The target was a DUF4288 domain-containing protein from Bacillota, with the sequence: MRNKEQELAWQKVIEACIEDVKHHFTDIQQAVEFGWYIQSDNYFVSYIFATDAQLKAAQQSGLTEQINSYHREQLIKRHYPIEGIKDCTFASQEECDREFGGNWYYYFK

The starting binder was a nanobody (VHH), with the sequence: QLQLVESGGGLVQAGGSMRLSCAASGTFYLYVMGWHRQAPGKQRELVAKIAYSIPTYDDSVKGRFTISRDNTKNTVYLQMNSLKVEDTAVYYCAAARSVFSKKYYWGQGTQVTVSS

Structure prediction before any mutation:
Amino acid sequence: MRNKEQELAWQKVIEACIEDVKHHFTDIQQAVEFGWYIQSDNYFVSYIFATDAQLKAAQQSGLTEQINSYHREQLIKRHYPIEGIKDCTFASQEECDREFGGNWYYYFK
Amino acid sequence: QLQLVESGGGLVQAGGSMRLSCAASGTFYLYVMGWHRQAPGKQRELVAKIAYSIPTYDDSVKGRFTISRDNTKNTVYLQMNSLKVEDTAVYYCAAARSVFSKKYYWGQGTQVTVSS
């Protein structure tokens, strides 16, 4: 028996978390999400910086660690299932454009 | 261009310890980093990998090897304890952008030789 209501609920929580993170961390240009929410842990989220230099600086300064901590906190606050609370990842738009023609599906495959 | 540079290999007596390091150059965020090894006459096989903070180990090294990383430097480490002669291999650093990636980036390898 399929539970489409549960899938939509989990997807909506992830999308709300993404908006929380983007509002809190203005350096983030966008986010990329891939998910099949039949299982609460079958997704990932990547937060995108505009340039290679911005990503490098964020990584070196610990900003990416801060973003990941906040991301996880928002999922907890929004009651996402504990087994589905995962670390986010990061990328730069500049790299994806340069190496993969802007196609995020190929970037992560 | 991304390059992975291994260091720390060499000769060690059975029962000894050794630490491998691998640093990535470039501006990439590497979600998965890890170590594979290739013994003479064998295929390259996974030793350990770490996805952000979550490690995975081959059964043959569990309890003896520890993988760790410094996410701010794109650097991964392999602490190898209680080394056995069968751990003798070329150890390759590997990295990927996600757990779903089919494309891995590889270092040139560092020799680990465990003498009896």
């Amino acid at each position: 028996m399929r539970n489409k209501e549960q899938e939509l609920a989990w997807q909506k929580v992830i999308e709300a978390c993404i908006e929380d993170v983007k509002h809190h961390f203005t350096d983030i240009q966008q986010a990329v999400e891939f998910g099949w929410y039949i299982q609460s842990d079958n997704y990932f989220v990547s937060y995108i910086f505009a340039t290679d230099a911005q990503l490098k600086a964020a990584q070196q300064s610990g900003l990416t660690e801060q973003i990941n901590s906040y991301h996880r906190e928002q999922l907890i606050k929004r009651h996402y299932p504990i087994e589905g609370i995962k670390d986010c990842t990061f990328a730069s738009q500049e790299e994806c454009d340069r190496e993969f023609g802007g196609n995020w599906y190929y970037y992560f495959k | 261009q991304l390059q992975l540079v291994e260091s720390g290999g060499g000769l060690v007596q059975a029962g000894g310890s050794m630490r491998l390091s691998c640093a990535a150059s470039g501006t990439f965020y590497l979600y998965v980093m890890g170590w594979h090894r290739q013994a003479p006459g064998k295929q390259r096989e996974l030793v350990a990998k770490i996805a952000y903070s979550i490690p995975t180990y081959d059964d043959s090294v569990k309890g003896r090897f520890t993988i760790s990383r410094d996410n701010t430097k794109n650097t991964v480490y392999l602490q190898m304890n209680s080394l056995k002669v069968e751990d003798t291999a070329v150890y390759y650093c590997a990295a990927a952008r996600s757990v779903f990636s089919k494309k891995y980036y590889w270092g040139q390898g560092t020799q680990v030789t465990v003498s009896s």

Residues are numbered sequentially along each chain, not by an antibody scheme. All structures and binding effects described here were predicted by computation, and none was measured in the laboratory.

The site included the target's loop residue Asp87, the strand residues Phe44, Thr89 and Phe90, and helical residues such as Leu55, Asn68, Glu95 and Phe108. In the starting model, the binder's CDR1 lay against Leu55, Gln59, Thr89 and Phe90 through Tyr29, while CDR2 met Asn68 and Asp87 through Tyr52 and Ser53. In CDR3, Arg97 formed a salt bridge with target Glu95, and binder Phe100 rested on target Phe44. Each mutant was made from, and compared with, the best design so far, termed the parent.

With Tyr52Arg + Ser101Ile, predicted binding came out far weaker than for the parent. Binder Tyr52 had hydrogen-bonded to target Asn68 and lain against Asp87, and Ser101 had bonded to the backbone of target Phe108. Both hydroxyl groups were removed, but the mutant could not be placed reliably, and the effects of the two substitutions could not be separated.

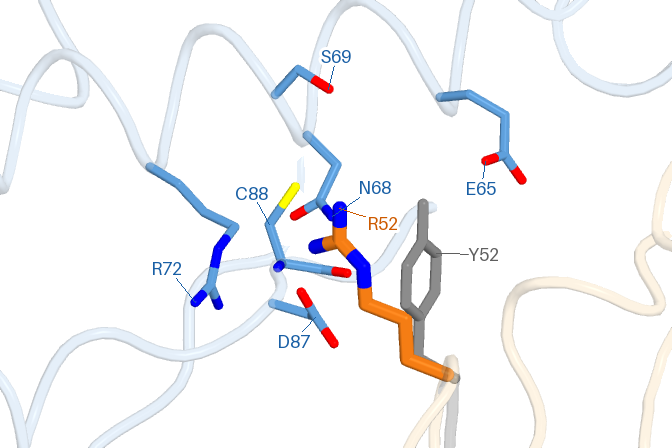
Tyr52Arg laid onto the parent's pose, with the old side chain in gray, the new one in orange, and target residues including Glu65, Asn68 and Asp87 in blue. Throughout, dashed lines are the polar contacts of just the one model drawn; the text counts only contacts that most of the models share.

Thr27Asn was evaluated next, and this mutant was predicted to bind more weakly than the parent. At this CDR1 position, asparagine lay against target Asp52 and Lys56 just as threonine had, so the contacts did not explain the loss.

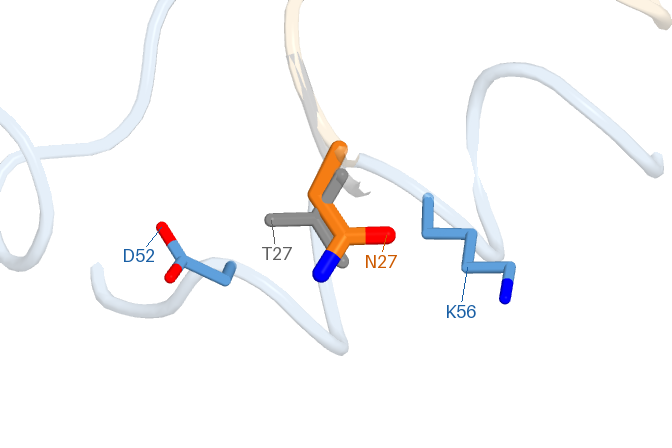
Thr27Asn beside target Asp52 and Lys56.

By the model's reckoning, the Ser101Trp mutant was a far weaker binder than the parent. No dependable pose emerged. The small CDR3 serine had hydrogen-bonded to the backbone of target Phe108, and a bulky indole probably could not be accommodated so close to the main chain. A need for a small polar residue would also fit the earlier mutant containing Ser101Ile.

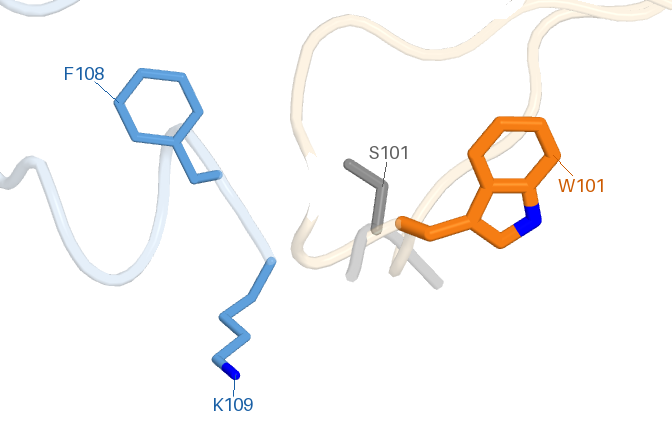
Ser101Trp laid onto the parent's pose, near target Phe108 and Lys109.

Carrying Tyr52Met, the binder improved on the parent in predicted binding, and this mutant became the new parent. Methionine gave up the tyrosine's hydrogen bond to target Asn68, but still lay against Asn68 and Asp87, reached Thr64, Glu65 and Phe90, and bonded to Asp87 through its backbone. Its flexible, nonpolar chain plausibly fitted between helix and strand better than a rigid ring.

The pose also shifted. Binder Leu30 met target Leu55, Ala51 met Asp87, and Ser53 gained a backbone hydrogen bond to Asp87. In CDR1, Thr27, Phe28 and Tyr29 lost their respective contacts with target Asp52, Glu95 and Thr89, so the interface appeared to lean more on CDR2.

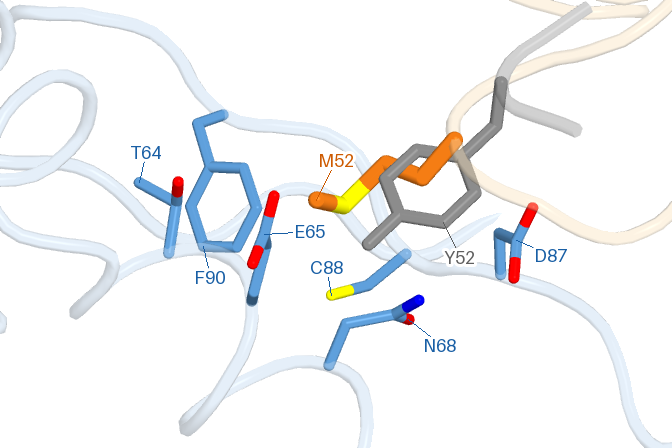
Tyr52Met among target Thr64, Glu65, Asn68, Asp87 and Phe90.

With Met52Tyr + Phe100Thr, computed binding came out far weaker than for the parent. Restoring tyrosine narrowed the contacts of position 52 to target Asn68 and Asp87. The pose shifted, and the recent gains at binder Leu30, Ala51 and Ser53 gave way to contacts through the CDR1 aromatics. Binder Phe100 had covered target Phe34, Asn42, Tyr43 and Phe44, whereas threonine only grazed Phe108 and Lys109. Both substitutions probably contributed.

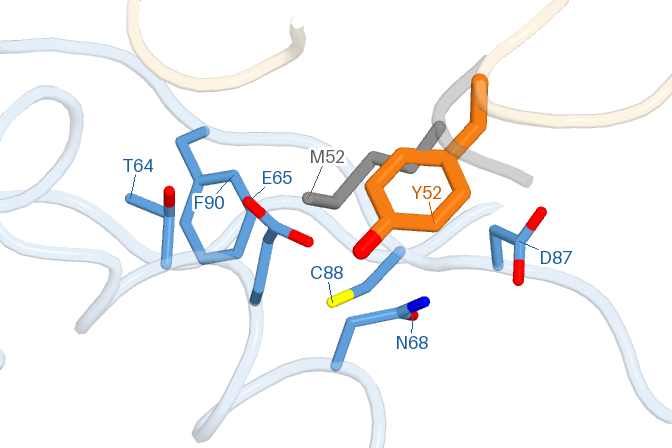
Met52Tyr with target Thr64, Glu65, Asn68, Asp87 and Phe90.

On evaluation, Leu30Glu + Phe100Leu was predicted to bind much more weakly than the parent. In CDR1, a leucine resting on target Leu55 was exchanged for a carboxylate near target Glu95, where repulsion was likely. In CDR3, leucine retained target Tyr43 and Phe44 but not Phe34 or Asn42, and binder Ser98 lost its hydrogen bond and packing with target Phe108. Either substitution could have accounted for much of the decline.

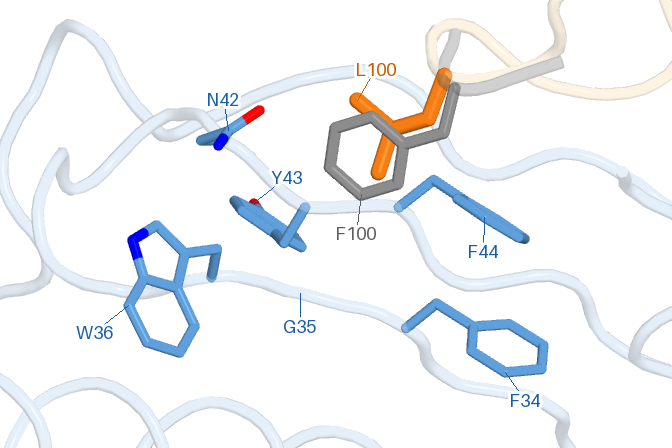
Phe100Leu in the binder, facing target Phe34, Asn42, Tyr43 and Phe44.

The model rated the Lys103Asp mutant a far weaker binder than the parent. This CDR3 lysine had only brushed target Lys109, and the mutant had no trustworthy pose, so the contacts offered no explanation for so large an effect.

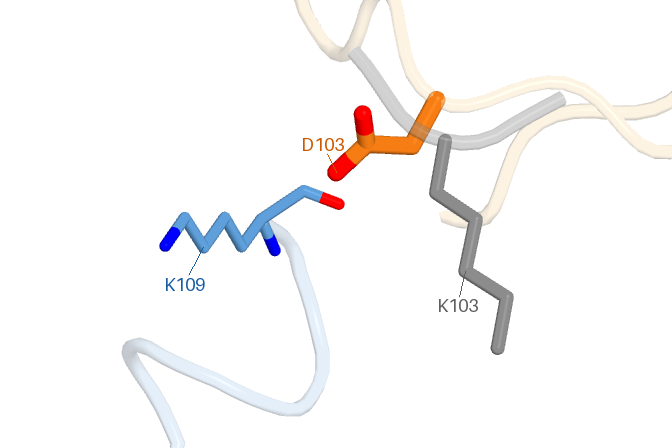
Lys103Asp laid onto the parent's pose, beside target Lys109.

Carrying Ser53Asp + Ile54Val, the binder was severely impaired in predicted binding relative to the parent. Ser53 had hydrogen-bonded to target Asp87 through both side chain and backbone, while Ile54 had lain against Lys86 and Asp87 and added a backbone bond to the latter. The mutant's placement was uncertain. Setting one aspartate against another seemed a likelier cause than shortening the isoleucine, although this pair alone could not establish that.

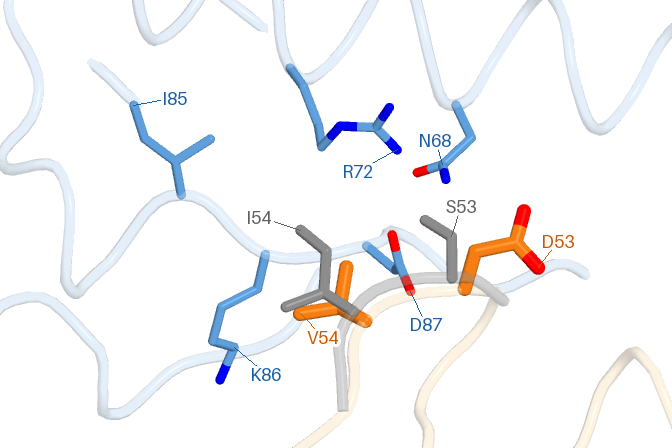
Ser53Asp + Ile54Val laid onto the parent's pose, near target Arg72, Lys86 and Asp87.

With Leu30Ala, modelled binding came out weaker than for the parent. Alanine touched target Phe90 instead of Leu55, and binder Tyr29 also lost Leu55, though it gained a backbone hydrogen bond to Gln59. A methyl group was probably too small to preserve the hydrophobic cover that CDR1 had given this part of the target.

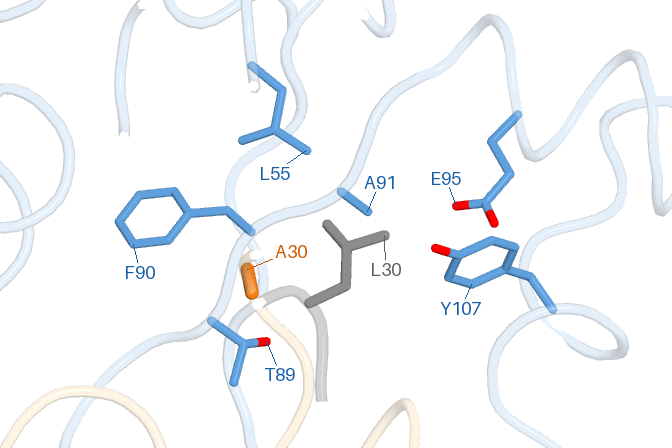
Leu30Ala with target Leu55, Thr89, Phe90 and Glu95.

Val32His + Ile54Leu was evaluated and was expected to bind more weakly than the parent. In CDR1, histidine settled against target Thr89, which valine had scarcely reached. In CDR2, leucine kept the interactions of isoleucine with target Lys86 and Asp87 and added Arg72. The contacts therefore did not account for the result, which showed that a broader interface need not be a more favorable one.

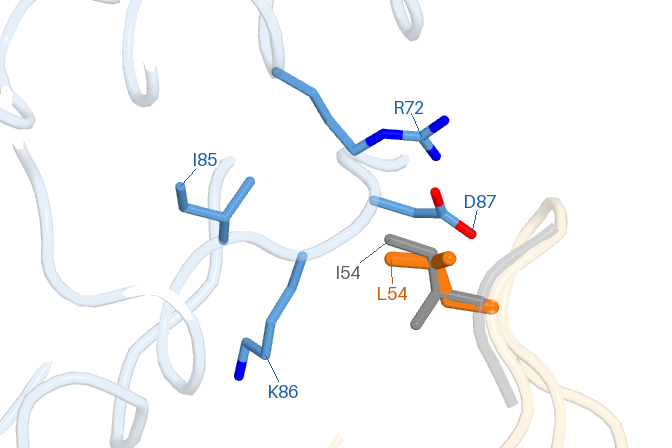
Ile54Leu beside target Arg72, Ile85, Lys86 and Asp87.

By the model's reckoning, the Phe100Asn mutant was a weaker binder than the parent. Asparagine lost target Phe34 and made only glancing contact with Asn42, Tyr43 and Phe44, while the hydrogen bond from binder Ser101 moved from the backbone of target Phe108 to that of Lys109. A small amide was presumably a poor replacement for a phenyl ring on this largely aromatic patch.

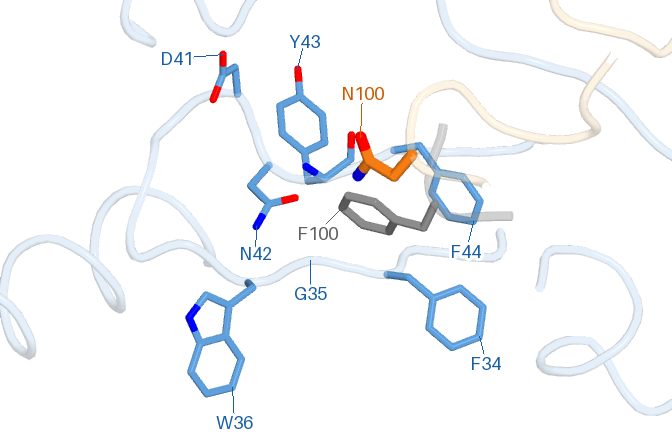
Phe100Asn in the binder, facing target Phe34, Asn42, Tyr43 and Phe44.

Bearing Arg97Thr, the binder was greatly impaired in computed binding compared with the parent. Arginine had paired with target Glu95 while lying against the target's Phe100, Tyr107 and Phe108. Its long chain and flat, charged guanidinium group suit an acid flanked by aromatic rings. Threonine offered neither the reach nor the charge, which may explain why no reliable pose was found.

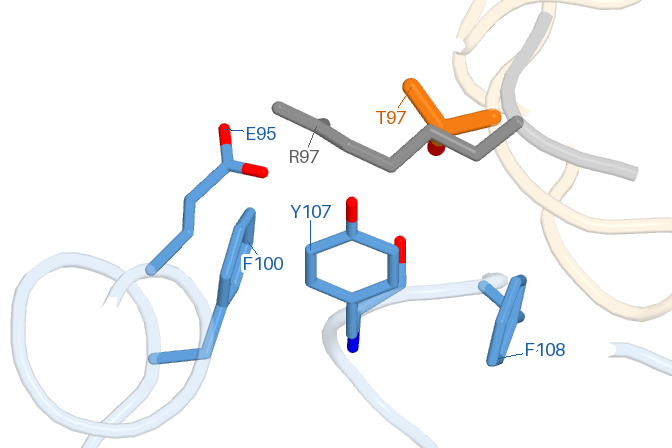
Arg97Thr laid onto the parent's pose, among target Glu95, Phe100, Tyr107 and Phe108.

With Phe100Ser, predicted binding came out far weaker than for the parent. Serine kept only a faint contact with target Phe44, and binder Ser98 and Ser101 lost their packing and hydrogen bond, respectively, with target Phe108. The penalty exceeded that for asparagine, perhaps because the still smaller side chain left more of the patch bare and the neighboring CDR3 residues less well anchored.

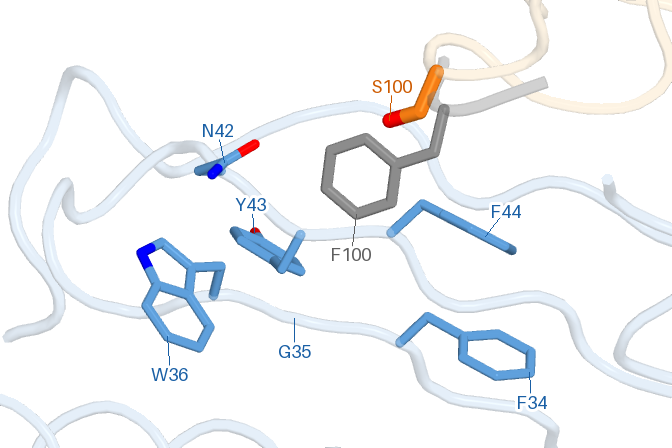
Phe100Ser in the binder, facing target Phe34, Asn42, Tyr43 and Phe44.

When Met52Lys was evaluated, the mutant was predicted to bind far more weakly than the parent. It could not be positioned with confidence. Lysine resembles methionine in length and flexibility, but it would bring a charge into the space between target Thr64, Asn68 and Phe90. The cost of burying that charge probably outweighed any attraction to nearby Glu65 and Asp87, as may also have happened with arginine earlier.

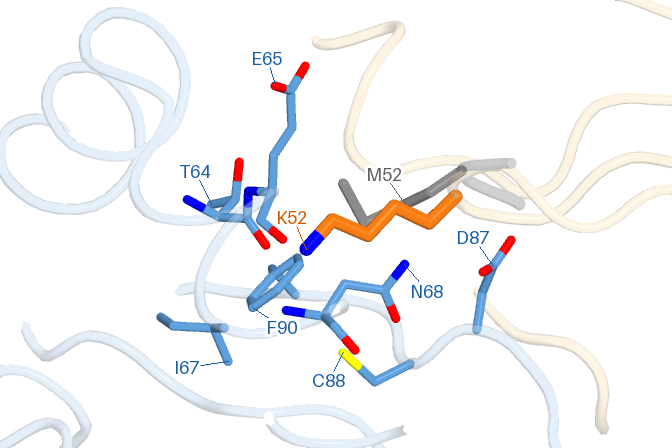
Met52Lys laid onto the parent's pose, among target Thr64, Glu65, Asn68, Asp87 and Phe90.

The model judged the Leu30Ile + Ala51Asn mutant a stronger binder than the parent, and both substitutions were carried forward alongside Tyr52Met. Binder Ala51 had simply rested on target Asp87; asparagine kept that contact and hydrogen-bonded to the backbone of Asp87 and Cys88. A neutral amide can satisfy exposed main-chain groups without adding charge beside an acid. Binder Ile30 exchanged the leucine's packing on target Leu55 for light contact with Leu55, Phe90, Glu95 and Tyr107. The new hydrogen bonds offered a plausible reason for the gain, but neither substitution was tested alone.

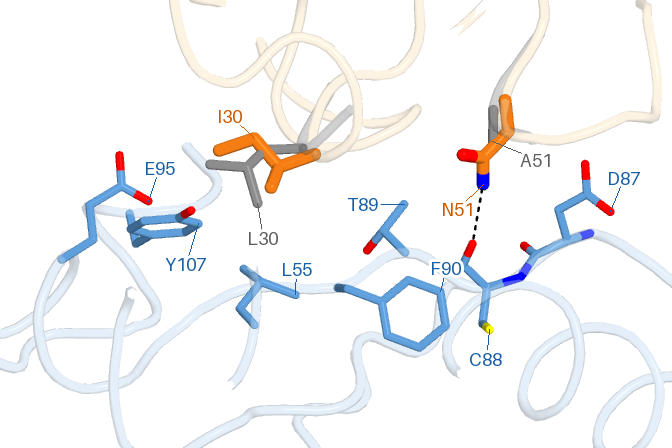
Leu30Ile + Ala51Asn with target Leu55, Asp87, Cys88 and Phe90.

Carrying Met52Tyr + Ser98Thr, the binder was severely impaired in predicted binding relative to the new parent. No convincing pose was obtained. Tyrosine had already fared less well than methionine in the space beside target Asn68 and Phe90. Binder Ser98 had lain against target Phe44 and Phe108, where an extra methyl group might have caused crowding, but its share of the loss remained unknown.

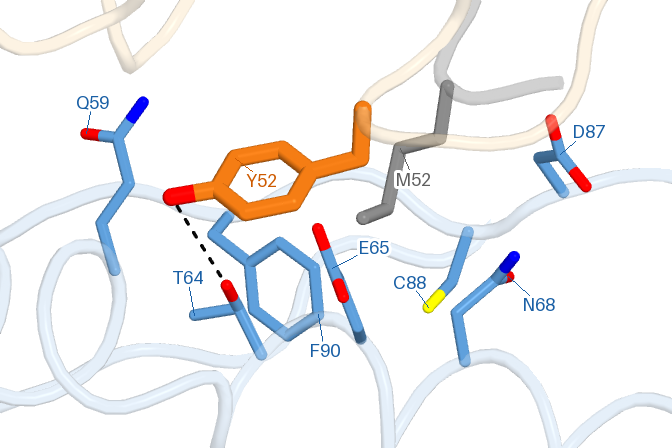
Met52Tyr near target Thr64, Glu65, Asn68, Asp87 and Phe90.

With Ser53Asp, modelled binding came out far weaker than for the parent. The substitution replaced a hydroxyl that had hydrogen-bonded to target Asp87 with a carboxylate likely to repel it, and the binder's position became uncertain. This supported the suspicion that the aspartate had been harmful in its earlier pairing with Ile54Val.

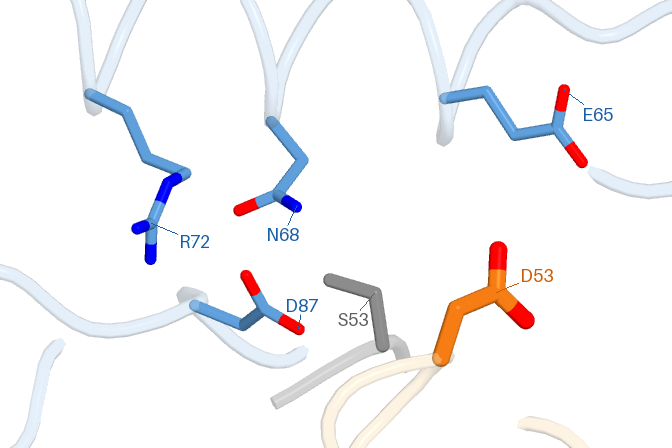
Ser53Asp near target Glu65, Asn68, Arg72 and Asp87.

Met52Val + Ser53Arg was evaluated and was predicted to bind much more weakly than the parent. Short, branched valine was unlikely to span target Thr64, Glu65 and Phe90 as methionine had. Arginine, although opposite in charge to target Asp87, may have been too large to reproduce the serine's close hydrogen bonding. Without a reliable pose or the single mutants, these explanations could not be distinguished.

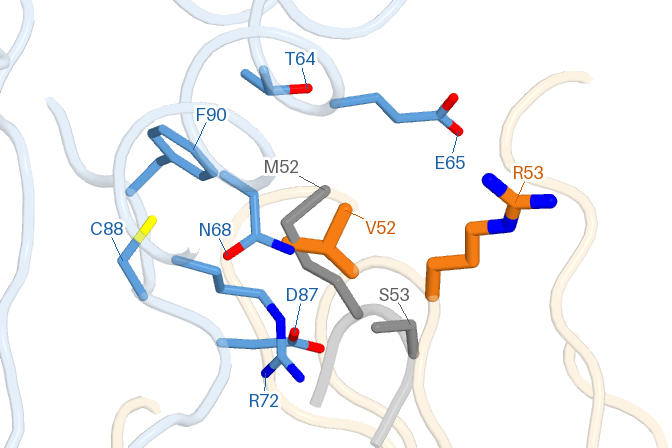
Met52Val + Ser53Arg with target Thr64, Glu65, Asn68, Asp87 and Phe90.

By the model's reckoning, the Tyr31Val + Arg97Asn mutant was a far weaker binder than the parent. Binder Tyr31 had only skimmed target Glu95, whereas Arg97 had supplied the salt bridge to it, the packing against the adjacent aromatic rings and, in this parent, a hydrogen bond to target Tyr107. The mutant had no well-defined pose. Given the result for Arg97Thr, loss of arginine was the likelier cause, though a contribution from Tyr31Val could not be excluded.

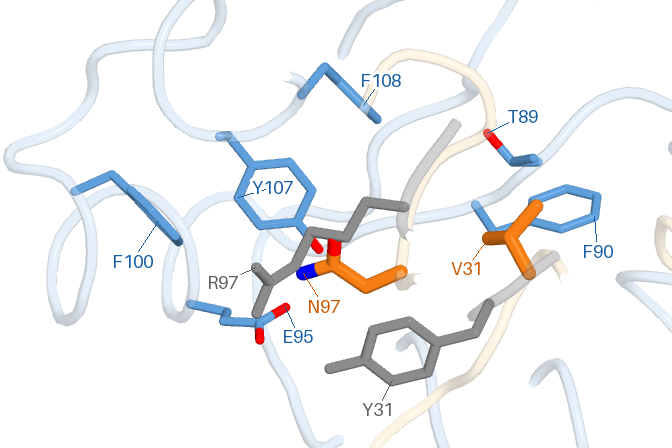
Tyr31Val + Arg97Asn laid onto the parent's pose, near target Thr89, Glu95, Phe100, Tyr107 and Phe108.

The best design overall carried Leu30Ile + Ala51Asn + Tyr52Met. It was predicted to bind far better than the starting nanobody, and its interface was modelled with confidence. Its sequence was: QLQLVESGGGLVQAGGSMRLSCAASGTFYIYVMGWHRQAPGKQRELVAKINMSIPTYDDSVKGRFTISRDNTKNTVYLQMNSLKVEDTAVYYCAAARSVFSKKYYWGQGTQVTVSS

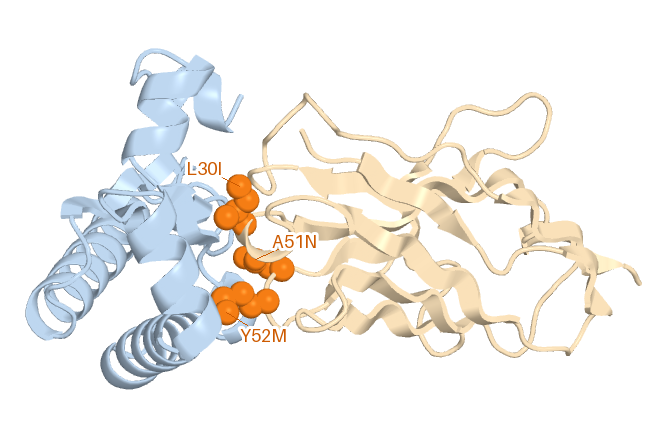
The whole final complex, with the target in pale blue, the binder in pale orange, and the side chains that differ from the start as orange spheres.

Taken together, the predictions favored a binder that gripped the target's Asp87 loop with CDR2 and its aromatic surfaces with CDR3. In CDR2, this meant a flexible, uncharged methionine at position 52, a small hydrogen-bond donor at 53, and backbone bonds to Asp87 from positions 52 to 54. An amide at 51 that reached the target's backbone was favored in combination with isoleucine at 30, next to the CDR1 contact of Tyr29 with target Leu55 and Gln59. In CDR3, the preferred residues were arginine at 97 for target Glu95 and its neighboring rings, phenylalanine at 100 for the patch around target Tyr43 and Phe44, and small serines beside target Phe108, at 101 and less certainly at 98.

The predictions disfavored a positive charge or a tyrosine ring at binder position 52, an acid at 53 and possibly at 30, alanine at 30, short polar residues at 97 or 100, and bulk at 101. They also favored keeping Thr27 over asparagine and Lys103 over aspartate, for reasons the contacts did not reveal.